# Side-chain substitutions in a minibinder against a DUF5675 protein

The starting design was a 75-residue minibinder that laid two helices and their connecting loop against a DUF5675 domain-containing protein from Gammaproteobacteria. All structures and outcomes here came from computational prediction and may not reflect real binding.

Target sequence: MPRTHLISVTRKWETEHSTISEFFISDALPHDGEIHHGFFLELEGPDTIEQRQRKRIVEGIFNLKWAISTNNRNIRRDLPLPHLYNSDVPDSRGIYIHVGNYPINSDGCLLIGRSRKVDEVSDSRSTLNALKKYLNRVGIENVRLIIKSEYQAV

Starting binder sequence: QRSRREDDEELREEIKELWDQAVEEFDKPFEDADDDFDDEVYDELQEKAKALYLAFLKAIDEVRAQREERRERRR

Here is the predicted structure of the unmutated complex.
Amino acid sequence: MPRTHLISVTRKWETEHSTISEFFISDALPHDGEIHHGFFLELEGPDTIEQRQRKRIVEGIFNLKWAISTNNRNIRRDLPLPHLYNSDVPDSRGIYIHVGNYPINSDGCLLIGRSRKVDEVSDSRSTLNALKKYLNRVGIENVRLIIKSEYQAV
Amino acid sequence: QRSRREDDEELREEIKELWDQAVEEFDKPFEDADDDFDDEVYDELQEKAKALYLAFLKAIDEVRAQREERRERRR
């Protein structure tokens, strides 16, 4: 029977313009060229400036699948992309993990990076490629992604 | 006399307009570009994204400073 693999995502740093989470992959050791630890950058959640409340997605347990097409021209060259969905966030919302280093690169998706700064993640393309290598090896359908929050002082 | 809620709402609207302008500027090269541009062009677009985000932050700071100056003058 296929083993379920976990990507544990903890939102830790919130600013007026972004949310940054740290993620860990539960497997014992990554294979060569894969990743087991990194960061996601999302847009901000609710704040006193009252941007749209739904800019970042809700916490929860997400399924993953490969997206093979998208209406977002900025990310098409990197297809296929990991596509998050569950009953609260259906796949029609188009929530992907994709390349980008700054909040301006996101329309609500998760931007991946190897390290973080305030409102920034680094090495997004190489980090995405390392994640995709892992997902291809284990089968993306066997992976669950869990988002929770433990915000820290910025 | 304007309420603090009305002032905050106006500030949020100005920030949203600045954000939308920055996003529009970032999106333009992708709207016009062939989907098959090389990695060097992509890297240049990422440096532009950084510049646009920093300019957005500066514009927000200027809006906040102008609002604070107007409040100081009314005291």

On the binder's first helix, Trp19 and Phe26 rested against the short target helix containing Ile104, while Asp27, Phe30 and Glu31 met the target loop at Arg73 and Asn74. Binder Phe37 and Asp39 engaged target Arg77. The second helix ran from target Val99 and Arg125, past Tyr102 and His17, to a salt bridge between binder Arg64 and target Glu16.

Each round modified the baseline, the best design up to that point. All substitutions were in the binder.

## Round 1: Phe37Leu and Lys50Tyr

Judged against the baseline, Phe37Leu with Lys50Tyr was predicted to diminish binding. Loop residue Phe37 had packed against target Arg77 and hydrogen-bonded to it through the backbone, while Lys50 on the second helix had rested on target Tyr102. The variant could not be placed reliably, so the effects of removing one ring and adding another were inseparable. Neither substitution was kept.

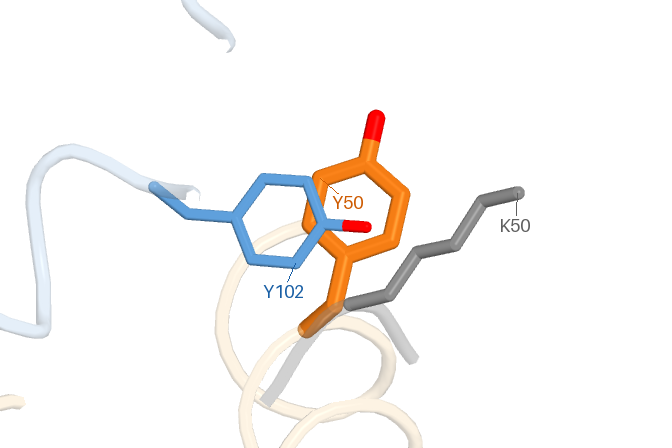
Lys50Tyr beside target Tyr102, with the old side chain gray, the new one orange and target residues blue. Here and below, any dashes link polar atoms that lie close in one sampled model; a bond that most other predictions lack is treated as absent in the text.

## Round 2: Phe26His, Glu31Met and Lys50Val

The modelled interaction suffered greatly with Phe26His, Glu31Met and Lys50Val, which were discarded. Phe26 had covered target Ile104 and Asn105, Glu31 had made a backbone hydrogen bond to target Arg73, and Lys50 had reached target Tyr102. No dependable pose emerged. Polar histidine may have suited Ile104 poorly, although the other substitutions could also have been responsible.

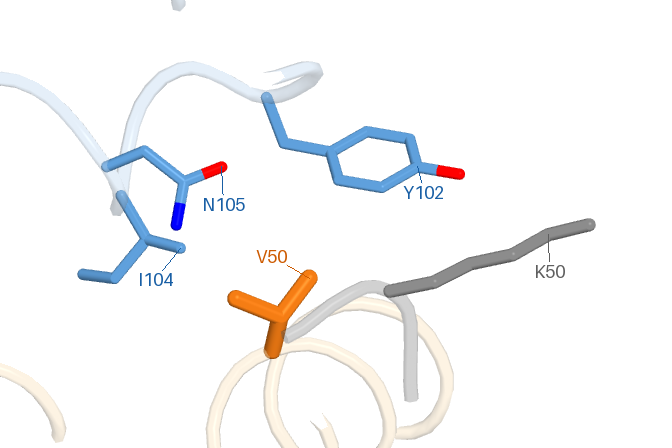
Lys50Val with target Tyr102, Ile104 and Asn105.

## Round 3: Tyr53Phe

The Tyr53Phe variant gained predicted affinity and became the baseline. On the second helix, Tyr53 had packed against target His17, Tyr102, Pro103 and Asp119, and hydrogen-bonded to Asp119. Phenylalanine gave up that bond but kept the same packing partners. The ring therefore appeared to be the useful part, and the hydroxyl's bond may not have repaid the cost of shedding water.

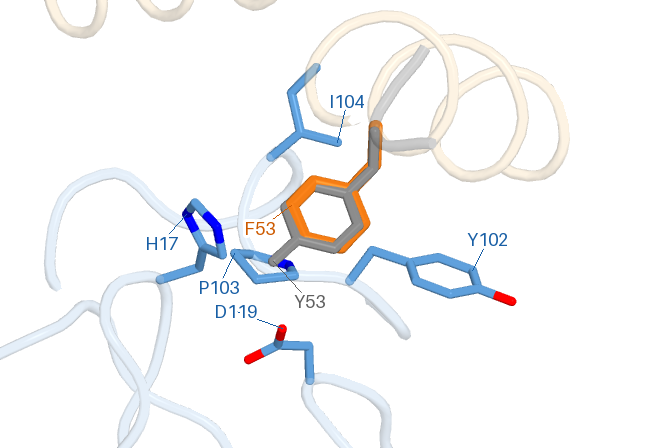
Tyr53Phe among target His17, Tyr102, Pro103, Ile104 and Asp119.

## Round 4: Phe26Leu and Phe30His

Relative to the new baseline, Phe26Leu with Phe30His sharply diminished computed binding and was dropped. These first-helix phenylalanines had packed against target Ile104 and against target Arg73 and Asn74, respectively. Leucine preserved hydrophobic character, whereas histidine introduced a smaller, more polar ring. The variant lacked a trustworthy pose, and this round alone could not apportion the loss.

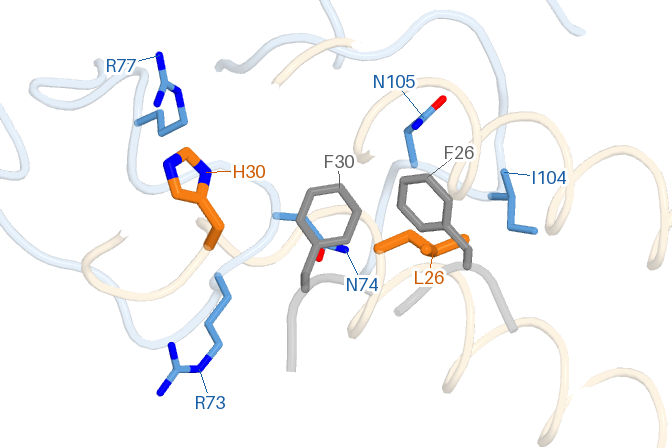
Phe30His and Phe26Leu laid onto the earlier design's pose, with target Arg73, Asn74, Arg77, Ile104 and Asn105.

## Round 5: Ala22Val and Tyr42Arg

The predicted interaction suffered severely with Ala22Val and Tyr42Arg, and the baseline stood. Ala22 had only grazed target Ile104. In this baseline, Tyr42 on the second helix lay against target Arg77 and Arg125 and hydrogen-bonded to target Asp78 and the Asn74 backbone. The variant's placement was uncertain. Another positive charge among those arginines may have been repelled, or valine may have crowded Ile104.

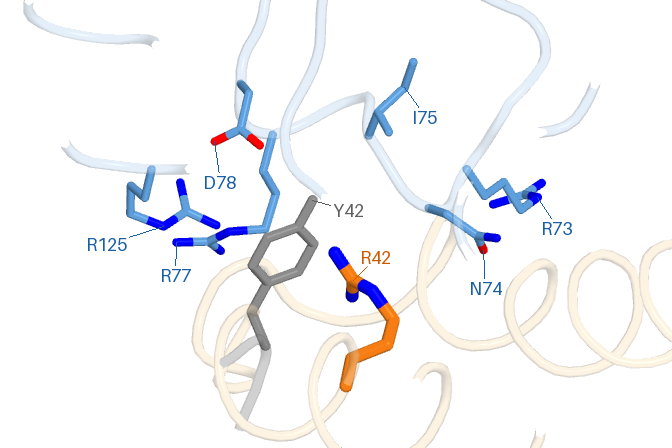
Tyr42Arg laid onto the earlier design's pose, with target Asn74, Arg77, Asp78 and Arg125.

## Round 6: Phe26Gln, Phe56Gln and Arg64His

The variant carrying Phe26Gln, Phe56Gln and Arg64His lost much of its predicted affinity and was set aside. Polar amides replaced the rings on target Ile104 and His17, and a shorter, mostly neutral histidine replaced the arginine paired with target Glu16. No credible pose resulted, and any of these changes could have contributed.

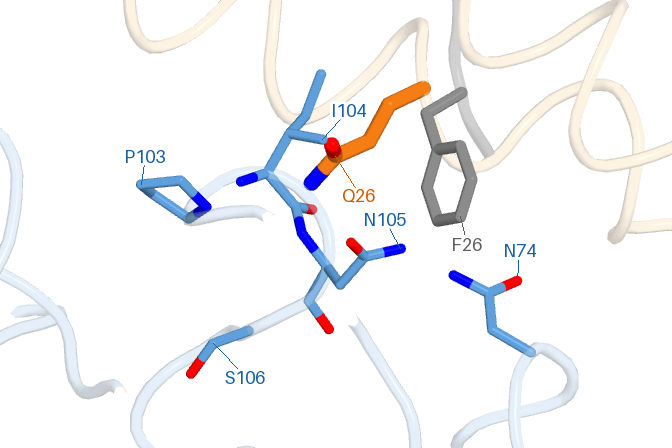
Phe26Gln laid onto the earlier design's pose, near target Pro103, Ile104 and Asn105.

## Round 7: Tyr42Phe

Compared with the baseline, Tyr42Phe conferred essentially no change in predicted binding and was not adopted. The ring lost its hydrogen bonds to target Asn74 and Asp78 and its packing on Arg77, settling against target Val99 and Arg125. Binder Gln46 gained a hydrogen bond to the target Asn101 backbone. Meanwhile, binder Phe37 and Asp39 lost their polar links to target Arg77, and binder Asp43 its salt bridge to target Arg125. Gains and losses apparently balanced.

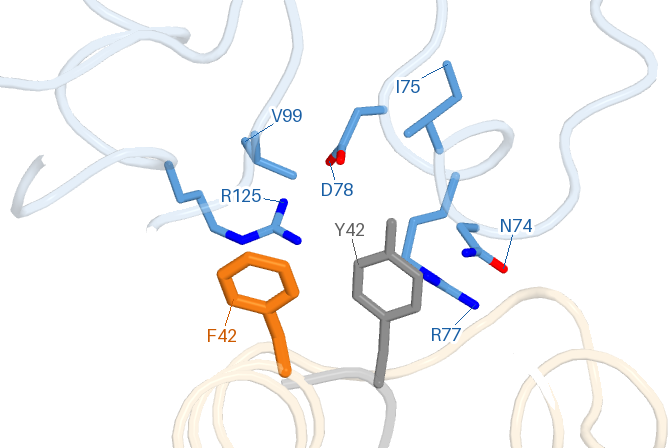
Tyr42Phe with target Asn74, Arg77, Asp78, Val99 and Arg125.

## Round 8: Phe26Leu and Phe56Tyr

The modelled interaction benefited from Phe26Leu with Phe56Tyr, and both entered the baseline. Leu26 still packed on target Ile104, whereas Tyr56 only brushed the target His17 that Phe56 had rested against. Binder Trp19 gained packing on target Leu43, and binder Phe53 took over from Leu52 against target Ile104. This repacking may explain the gain, though neither substitution was isolated. Leucine was evidently acceptable at position 26, casting suspicion on Phe30His in round 4.

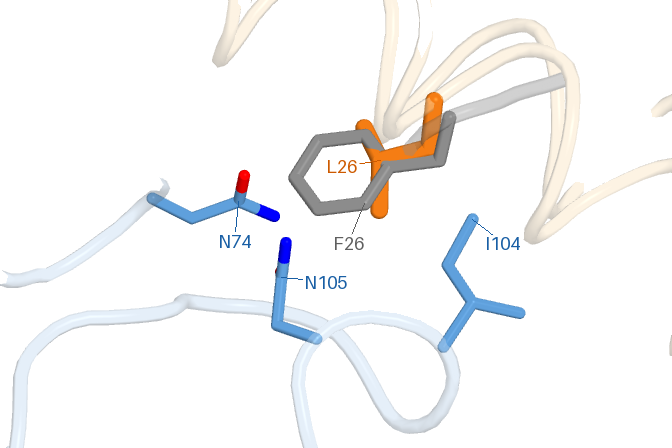
Phe26Leu with target Asn74, Ile104 and Asn105.

## Round 9: Asp20Glu and Leu57Val

The variant with Asp20Glu and Leu57Val roughly kept its predicted affinity and did not displace the baseline. Neither acid at position 20 contacted the target consistently, and Val57 packed on target His17 as leucine had, suggesting that a smaller hydrophobic group sufficed. A new salt bridge between binder Asp35 and target Arg76 brought no evident net advantage.

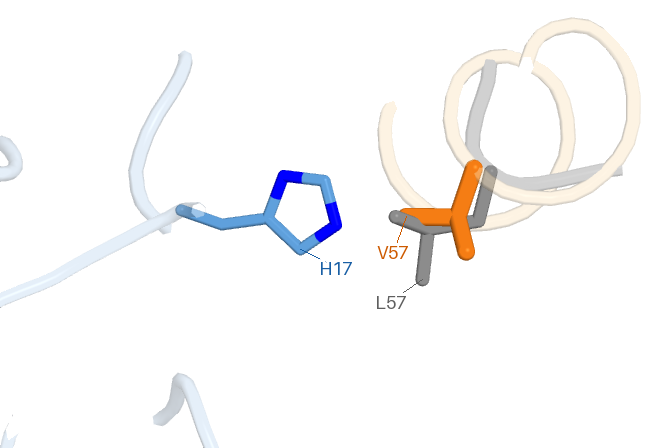
Leu57Val beside target His17.

## Round 10: Tyr42His, Gln46Ile and Leu52Lys

Against the baseline, Tyr42His, Gln46Ile and Leu52Lys greatly diminished expected binding and were discarded. On the second helix, Tyr42 had packed on target Arg125, Gln46 had skimmed the target's Gly100 to Tyr102 loop and Asn105, and Leu52 had lightly touched target Ile104. The complex could not be modelled with confidence. A smaller ring, a lost amide and a charge near a hydrophobic patch were all plausible causes.

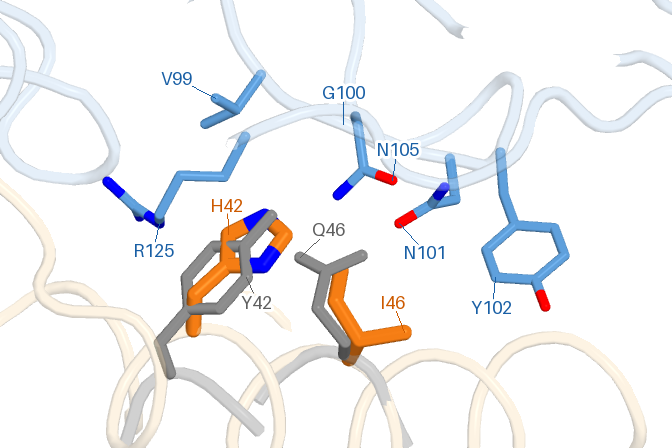
Tyr42His and Gln46Ile laid onto the earlier design's pose, with target Val99, Asn101, Tyr102 and Arg125.

## Round 11: Ile60Val

The computed interaction suffered with Ile60Val, so isoleucine stayed. Ile60 on the second helix had just reached target His17, and valine, one carbon smaller, made no lasting target contact. So light a contact did not fully explain the loss, and valine may also have supported the binder's helical packing less well.

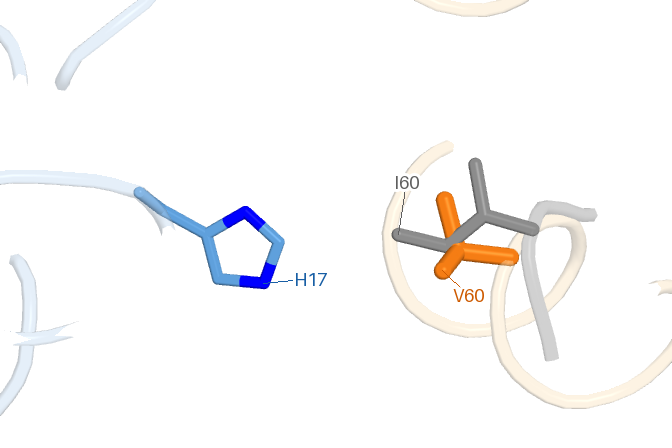
Ile60Val near target His17.

## Round 12: Trp19Glu, Asp27Glu and Asp38Tyr

The variant with Trp19Glu, Asp27Glu and Asp38Tyr lost predicted affinity by a wide margin and was dropped. Trp19 had covered target Leu43, Pro103 and Ile104, Asp27 had hydrogen-bonded to target Asn74, and loop residue Asp38 had grazed target Arg77. No reliable pose was found. Putting a carboxylate on that hydrophobic patch seemed the likeliest cause, but it was not tested alone.

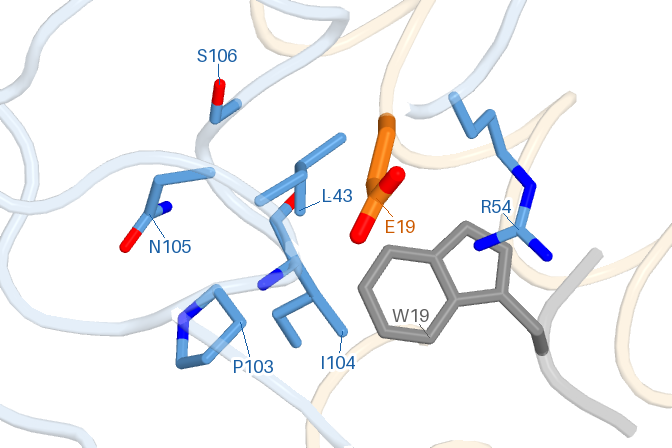
Trp19Glu laid onto the earlier design's pose, facing target Leu43, Pro103 and Ile104.

## Round 13: Phe30Glu and Ile60Asn

Judged against the baseline, Phe30Glu with Ile60Asn markedly diminished predicted binding, and neither was retained. Phe30 had packed on target Arg73 and Asn74, with a backbone hydrogen bond to Arg73, while Ile60 had bordered target His17. The variant had no well-defined pose. Glutamate could in principle pair with arginine, but any such attraction apparently failed to offset the loss of two hydrophobic side chains.

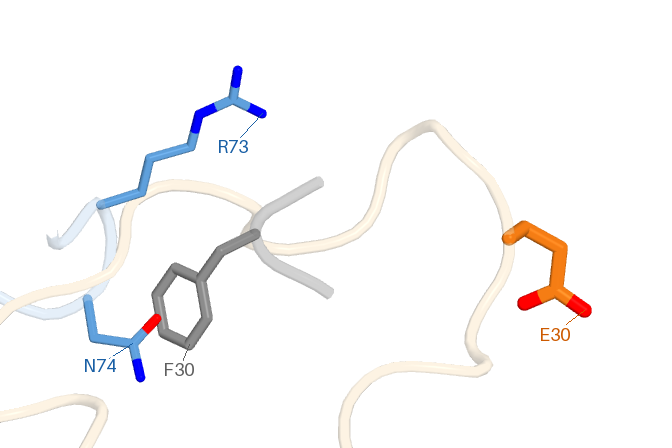
Phe30Glu laid onto the earlier design's pose, beside target Arg73 and Asn74.

## Round 14: Leu26Met, Phe30Tyr and Tyr42Phe

The predicted interaction benefited from Leu26Met, Phe30Tyr and Tyr42Phe, which together formed the new baseline. The pose shifted, but flexible Met26 stayed on target Ile104. Tyr30 kept the packing on target Asn74 and traded the Arg73 contacts for a backbone-mediated hydrogen bond to target Arg77. Phe42 packed on target Val99 as well as Arg125.

Binder Gln46 packed on target Asn101 and bonded to its backbone, as it had bonded in round 7. Binder Ala33 gained a backbone bond to target Arg77 as Phe37 lost one, and binder Phe53 left target Tyr102 and Ile104. Because Tyr42Phe alone had been neutral in an earlier baseline, the gain could be credited only to the combination.

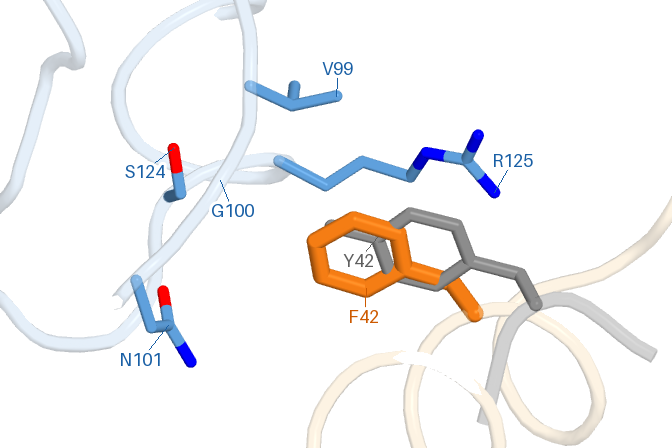
Tyr42Phe with target Val99, Gly100, Asn101, Ser124 and Arg125.

## Round 15: Ile15Lys, Met26Leu and Ile60Val

The variant with Ile15Lys, Met26Leu and Ile60Val lost a great deal of modelled affinity and was set aside. Ile15 had made no persistent target contact, Met26 had packed on target Ile104, and Ile60 had lightly touched target His17. The variant's placement was unreliable. Leucine had been tolerated before, whereas Ile60Val had been unfavorable alone. Lys15 may additionally have disturbed packing within the binder.

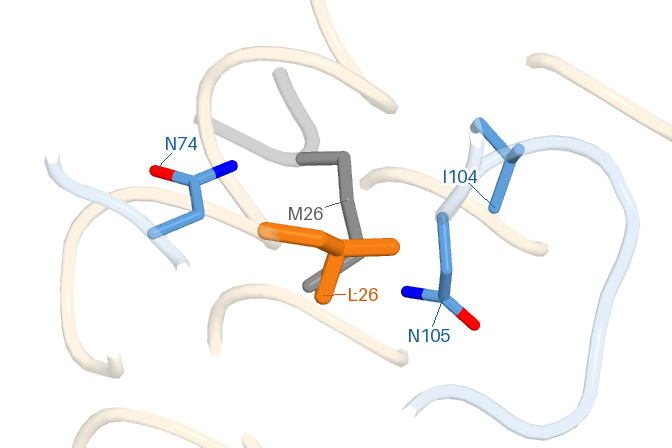
Met26Leu laid onto the earlier design's pose, with target Asn74, Ile104 and Asn105.

## Round 16: Tyr30Phe, Phe37Tyr and Glu47Ala

Relative to the baseline, Tyr30Phe, Phe37Tyr and Glu47Ala diminished computed binding and were not kept. Phe30 still packed on target Asn74 but lacked the bond to target Arg77. Tyr37 still packed on Arg77 but lost its backbone bond to target Arg125. Position 47 had no stable target contact either way. Binder Met26 gained target Asn105, but binder Ala33 lost its bond to Arg77 and binder Leu52 left target Ile104. A looser hold on the arginines may have accounted for the decline.

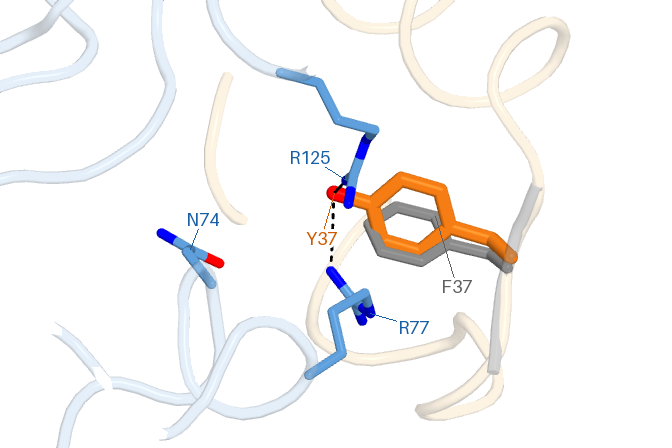
Phe37Tyr with target Asn74, Arg77 and Arg125.

## Round 17: Phe37His

The predicted interaction suffered with Phe37His, and the baseline was retained. Phe37 had packed on target Arg77 and made a backbone hydrogen bond to target Arg125. Histidine maintained neither contact, and binder Ala33 also lost its bond to Arg77. The larger, nonpolar ring probably helped position the loop so that its backbone could meet both arginines.

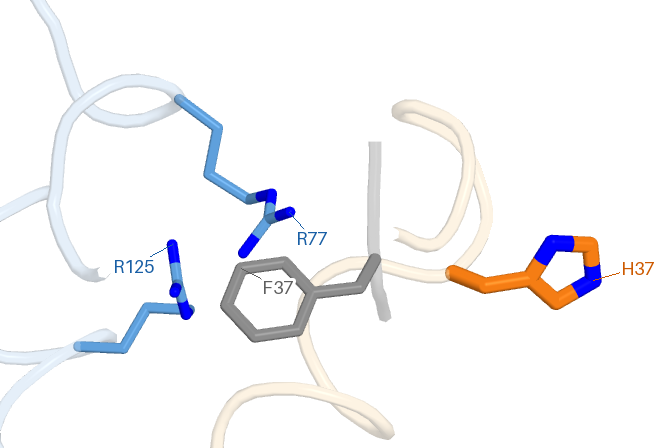
Phe37His with target Arg77 and Arg125.

## The resulting design and the target's preferences

The best design came from round 14 and differed from the start by Phe26Met, Phe30Tyr, Tyr42Phe, Tyr53Phe and Phe56Tyr. Its interface was modelled with confidence, and its predicted binding was far better than the starting design's.

Final binder sequence: QRSRREDDEELREEIKELWDQAVEEMDKPYEDADDDFDDEVFDELQEKAKALFLAYLKAIDEVRAQREERRERRR

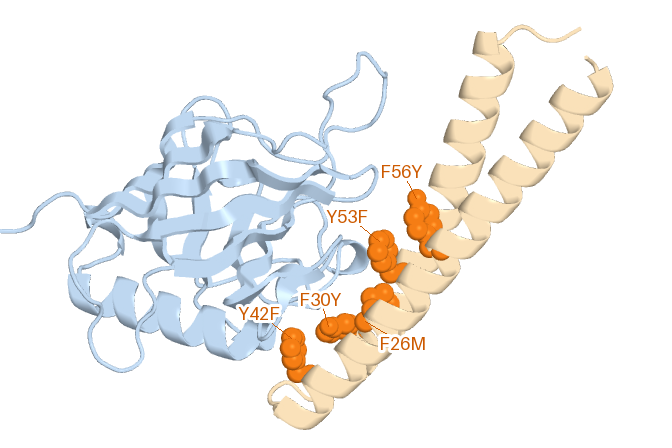
The whole final complex, with the target pale blue, the binder pale orange and side chains that differ from the start as orange spheres.

The predictions favored hydrophobic cover for target Leu43, Pro103 and Ile104, supplied by binder Trp19, Leu52 and methionine or leucine at position 26. They favored phenylalanine over tyrosine at binder position 53, with Leu57 or Val57 against target His17 and isoleucine at position 60. Phenylalanine or tyrosine suited binder position 30, at target Asn74, and position 42, at target Arg125.

Target Arg77 and Arg125 were best met by the binder's loop backbone, with Phe37 packing on the former and Asp39 pairing with the latter. Binder Asp27, Gln46 and Arg64 added polar links to target Asn74, Asn101 and Glu16, and binder Lys50 rested on target Tyr102.

The predictions disfavored histidine at binder position 37 and valine at position 60, each tested alone. Histidine, glutamine or charged residues in place of the hydrophobic groups at positions 19, 26, 30 and 42 also looked worth avoiding, although these appeared only in combinations.